Minibinder variants against a Bacteroidales beta-hydroxyacyl-ACP dehydratase

The target was beta-hydroxyacyl-ACP dehydratase from Bacteroidales.

Target sequence: MNWENNFYRIIQVAEGENGFNSTVELMEKHPIYEGHFPFEPIVPGVCTLAIIRSCLSVYSDKNISFSKIKECKFISVIKPKAGLLISIDITFLKENTISAIVYNNDKTVLKLKATIK

Starting binder: SISDYKYAEIIKLENGYIAGLYDKEGRVYQIPVYPPEEKEELIKKVKELYKKNGLNVKKFDFLLKISESLFQ

All structures and outcomes here were predicted by computation, not measured, and real binding may differ.

The first mutant carried G20V in the binder's second strand, where glycine had only grazed target F74. The modelled interaction got stronger, and this mutant became the parent, the design on which further substitutions were made and judged. V20 packed against F74, probably filling space that glycine had left empty.

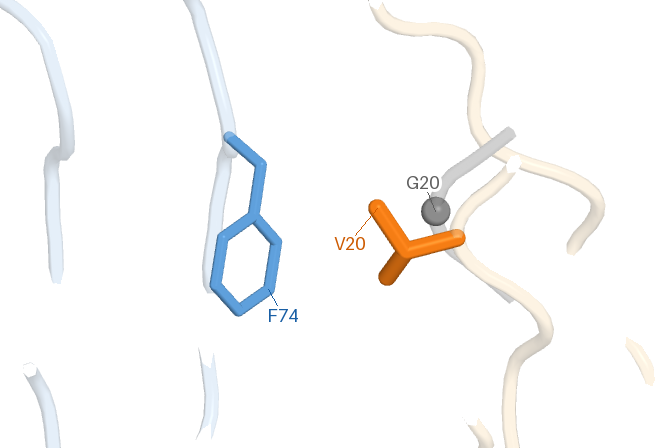
G20V beside target F74, with the old residue in gray, the new one in orange and the target in blue. Throughout, dashed lines are the polar contacts of just the one model drawn; only those that persist from model to model count as bonds in the text.

Q30Y and F71Q came together. Q30, in the third strand, had hydrogen-bonded to the backbone of target C72 and F74, while F71, in the second helix, had lain along target F66 to I69. The pair weakened the modelled interaction and was dropped. Y30 contacted target K73 and F74 but lost the C72 bond, and Q71 reached only I69. Either loss could have been responsible.

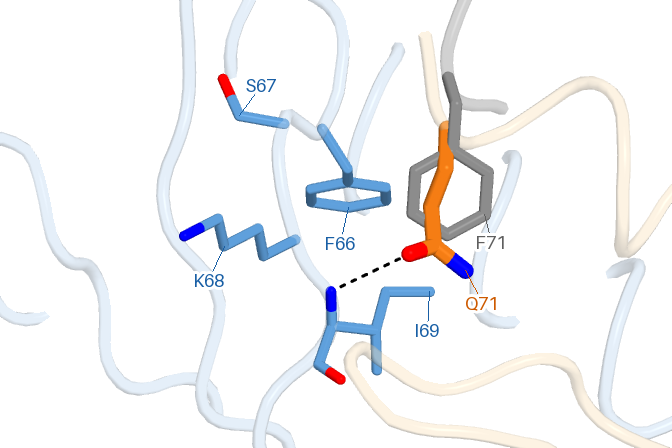
F71Q with target F66, S67, K68 and I69.

L70D replaced a second-helix leucine that had rested against target L49, A50 and F66 and shared a backbone hydrogen bond with F66. The modelled interaction became far weaker, so leucine stayed. D70 lost those contacts and lay near target E4, and neighbouring binder residues lost backbone bonds too. A carboxylate probably suited neither the hydrophobic patch nor the nearby negative charge.

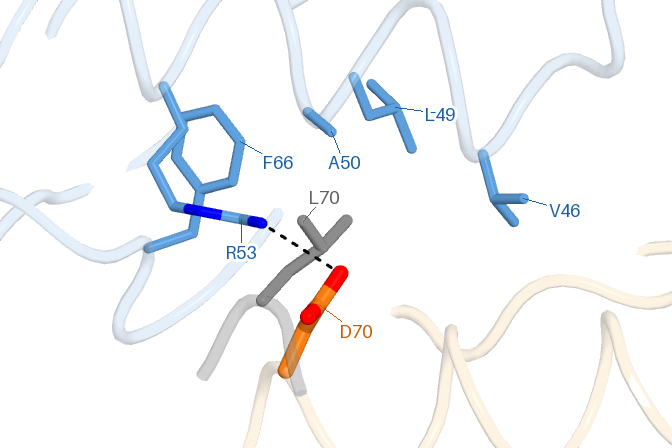
L70D with target V46, L49, A50, R53 and F66.

In the same helix, K59I removed a lysine that had hydrogen-bonded to the backbone of target P31, I32 and E34 and touched I32 and H36. This mutant was set aside with a much weaker modelled interaction. I59 made no lasting contact, although binder F60 now reached target H36 and F37. The short, branched side chain apparently offered nothing in place of lysine's hold on this region.

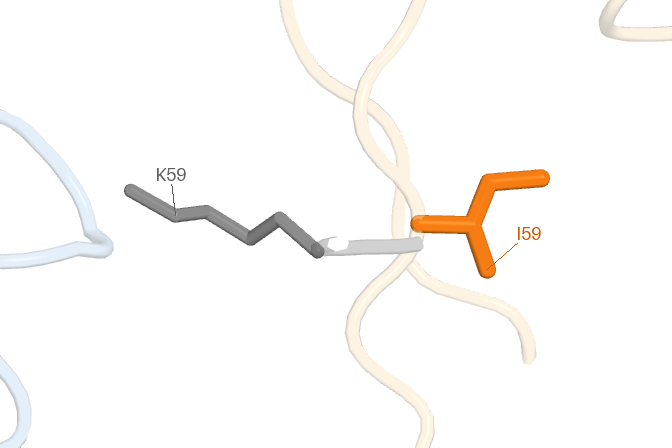
K59I, with the old binder overlaid on the new pose.

Y22K changed a second-strand tyrosine that had touched target I42 and V77. The modelled interaction weakened, and the parent was kept. K22 still met I42 but no longer V77, suggesting that a flexible, charged chain covered these nonpolar residues less well than a ring.

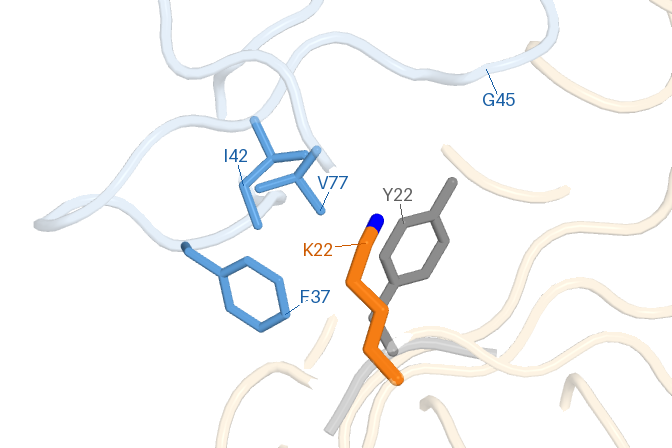
Y22K with target F37, I42, G45 and V77.

Another mutant paired Y50F with F71W. Y50, in the first helix, had only brushed target H36, whereas F71 had covered target F66 to I69 and bonded through its backbone to K117. The result was a weaker modelled interaction, and neither substitution was retained. F50 had no stable contact. W71 kept the packing, but the K117 bond disappeared, as did the backbone bond between binder E14 and target I69. The larger ring may have disturbed this edge, though its effect was not isolated.

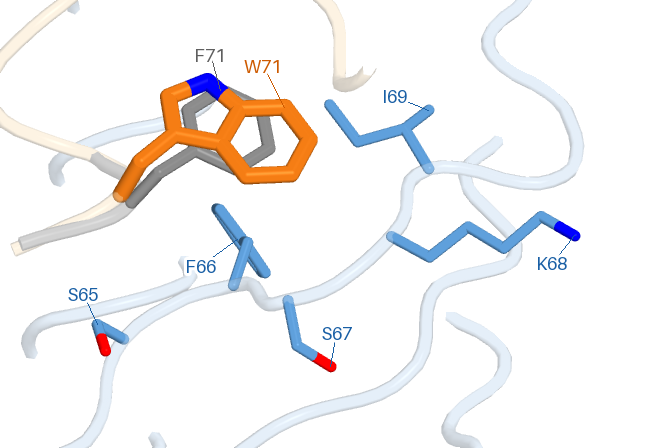
F71W with target S65 through I69.

I66Y altered a second-helix residue that had sat against target W3 and V46. The modelled interaction came out weaker than the parent's. Y66 kept both contacts, added target A50 and hydrogen-bonded to E4 and R53, but binder S69, L70 and F71 all lost interactions. The bulky ring probably gained its contacts at the expense of the helix end.

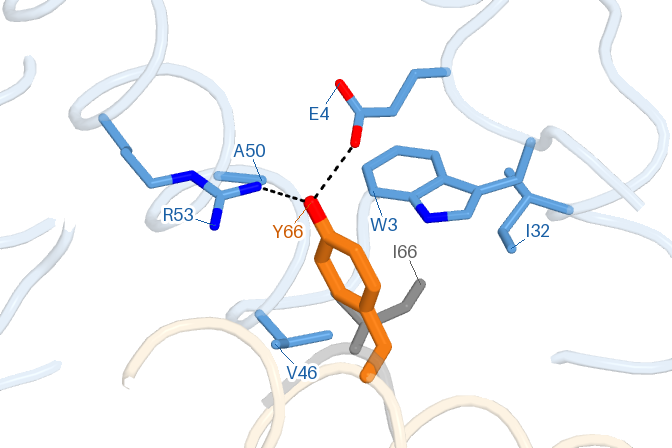
I66Y with target W3, E4, I32, V46, A50 and R53.

Q30V, made alone on the same parent, removed the glutamine that had bonded to the backbone of target C72 and F74. It weakened the modelled interaction and was not kept. V30 scarcely reached F74. Valine has no side-chain hydrogen-bonding group, so the missing amide was the likely cause.

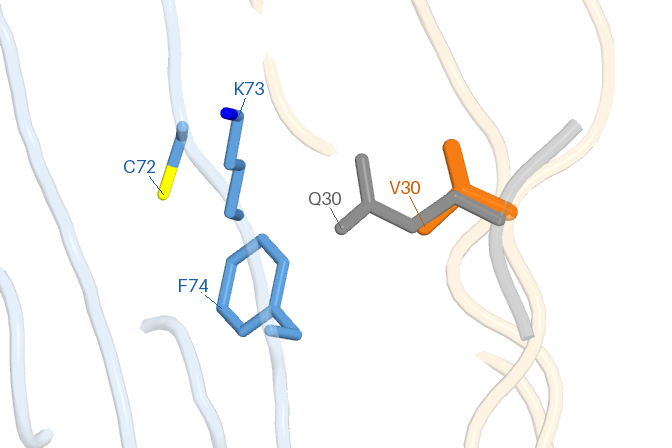
Q30V with target C72, K73 and F74.

L13A and V20K were combined, changing a first-strand leucine that had touched target I69 and the valine against target F74. The modelled interaction got weaker, leaving the parent in place. A13 made only marginal contact with I69, while K20 still lay against F74. Lost packing or a charge beside the aromatic ring could each have contributed.

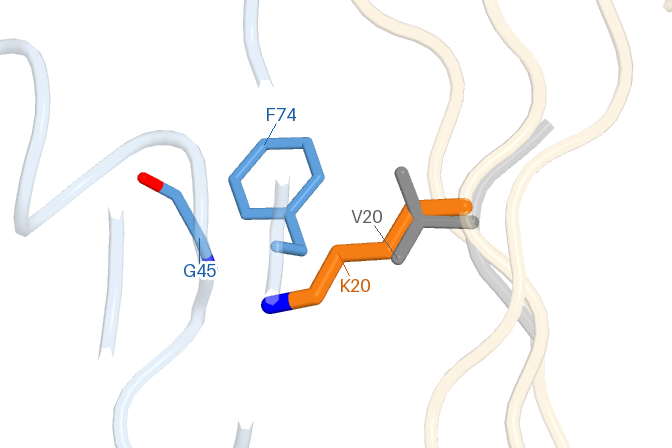
V20K with target G45 and F74.

L63F enlarged a second-helix residue nestled among target I32, P44 and V46. The modelled interaction was about as strong as before, and leucine was retained. F63 held the same contacts and added target H36, so the site seemed to accept a larger hydrophobic group without benefiting from it.

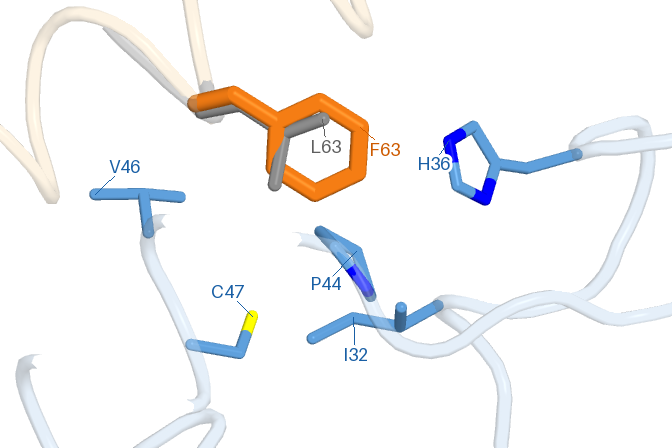
L63F with target I32, H36, P44, V46 and C47.

E14I replaced a loop glutamate that had packed against target K68, formed a salt bridge with it and shared a backbone hydrogen bond with I69. The modelled interaction weakened sharply, and the substitution was discarded. I14 still touched K68, but both polar interactions were gone. The backbone bond may have depended on a loop shape that branched isoleucine disfavored.

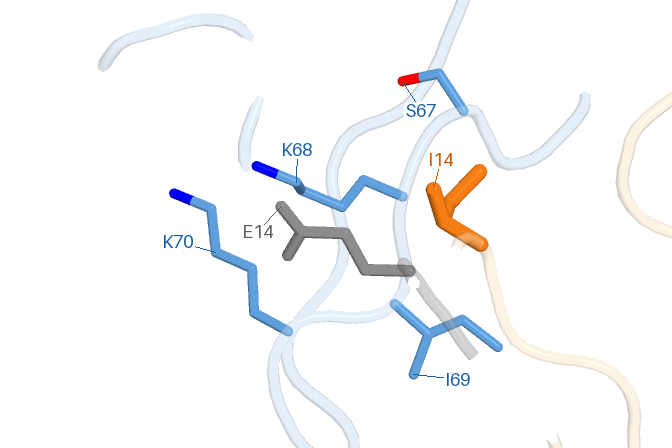
E14I with target S67, K68, I69 and K70.

K6Y changed a first-strand lysine that had made only glancing contact with target F37. With tyrosine the modelled interaction grew stronger, and K6Y joined G20V in the parent. Y6 packed against F37, plausibly because its ring offered a broader surface to that aromatic loop. Contacts also shifted elsewhere, including a new hydrogen bond from binder Y22 to the backbone of target G45.

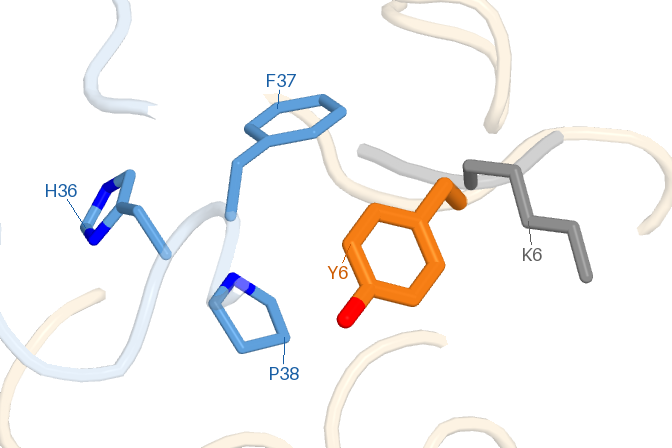
K6Y with target H36, F37 and P38.

In the third strand, R27W replaced an arginine that had hardly touched target V77. A far weaker modelled interaction followed, so arginine stayed. W27 had no persistent target contact, and binder V28 gained one with target I75. The contacts did not explain the loss.

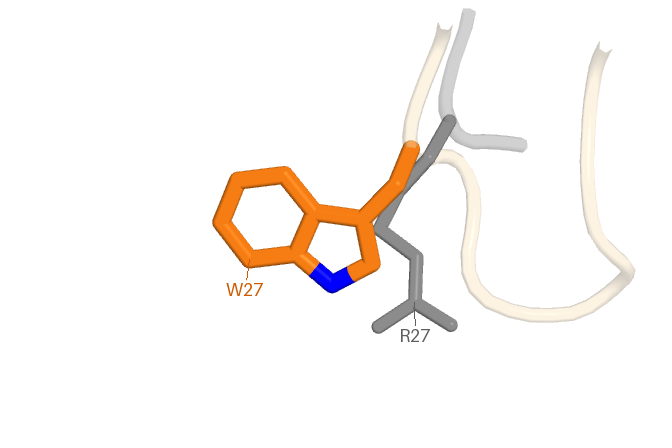
R27W in the binder.

V20F put an aromatic ring where valine had met target F74. The modelled interaction was essentially unchanged, and the parent kept valine. F20 spread across target C72, K73 and F74, but binder I18 lost C72 and binder E14 lost its salt bridge to K68. The gains and losses may have cancelled.

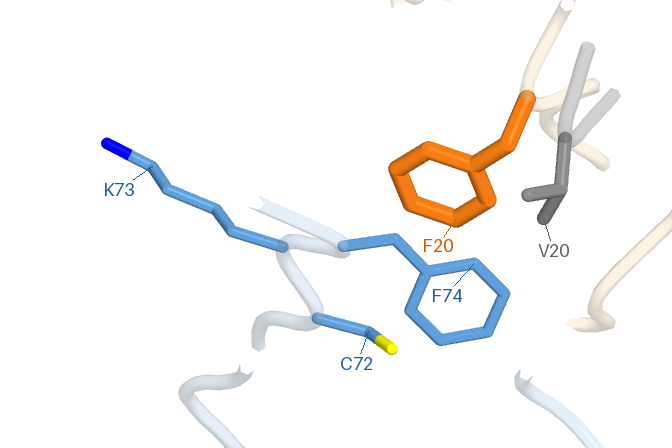
V20F with target C72, K73 and F74.

Y7A was made together with I31T. Y7, in the first strand, had leaned on target H36 and F37, while I31, in a binder loop, had no regular target contact. The modelled interaction strengthened, and both substitutions entered the parent. A7 touched only F37, and T31 still lacked a stable contact. Binder Y6 gained target F39 and binder L55 gained P38, although the salt bridge from binder E14 was lost. A smaller residue at position 7 may have let the target loop settle differently, but neither substitution was tested alone.

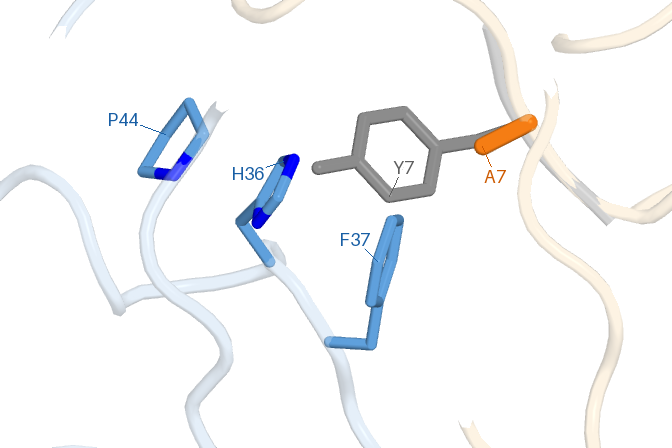
Y7A with target H36, F37 and P44.

K59F exchanged the lysine bonded to the backbone of target P31, I32 and E34 for phenylalanine. The strength of the modelled interaction held about level, and lysine was kept. F59 packed against target I32, G35 and H36. Unlike isoleucine in the earlier parent, the ring apparently reached far enough to replace hydrogen bonds with packing.

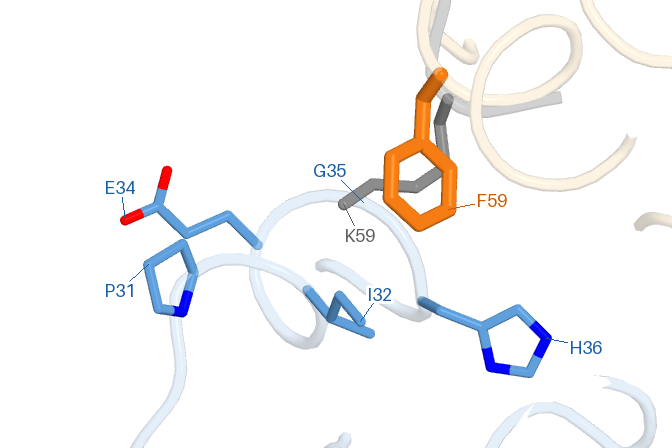
K59F with target P31, I32, E34, G35 and H36.

The best design of the series carried K6Y, Y7A, G20V and I31T, and its modelled interaction was far stronger than that of the starting binder.

Final binder: SISDYYAAEIIKLENGYIAVLYDKEGRVYQTPVYPPEEKEELIKKVKELYKKNGLNVKKFDFLLKISESLFQ

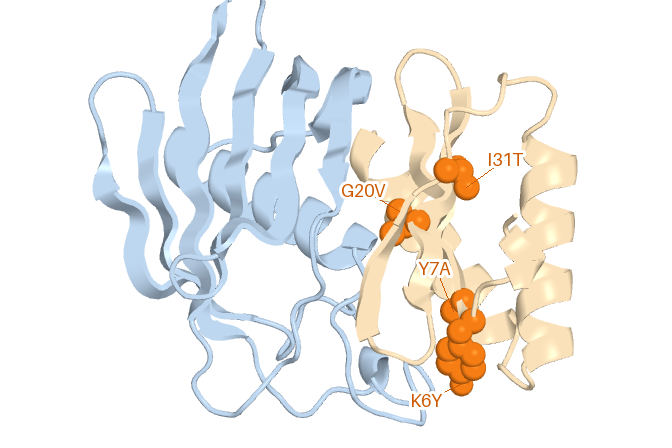
The final complex, with the target in pale blue, the binder in pale orange and side chains that differ from the start as orange spheres.

Overall, the predictions favored a binder that covered the target's hydrophobic patches and hydrogen-bonded to its exposed backbone. On the binder's strands, that meant tyrosine at 6 against target F37, valine or phenylalanine at 20 against F74, tyrosine at 22 near V77, and glutamine at 30 for the backbone of C72 and F74. Alanine at 7 and threonine at 31 were favored as a pair. Glutamate was preferred to isoleucine at loop position 14, though its salt bridge appeared dispensable.

On the binder's second helix, the predictions favored lysine or phenylalanine at 59 to reach the region around target I32, leucine or phenylalanine at 63, isoleucine at 66, and leucine at 70 against target L49, A50 and F66. Support for binder L13 and F71 came only from double mutants. The changes to avoid were a negative charge at 70, isoleucine at 14 or 59, tryptophan at 27 and, less severely, lysine at 22, valine at 30 or a bulky tyrosine at 66.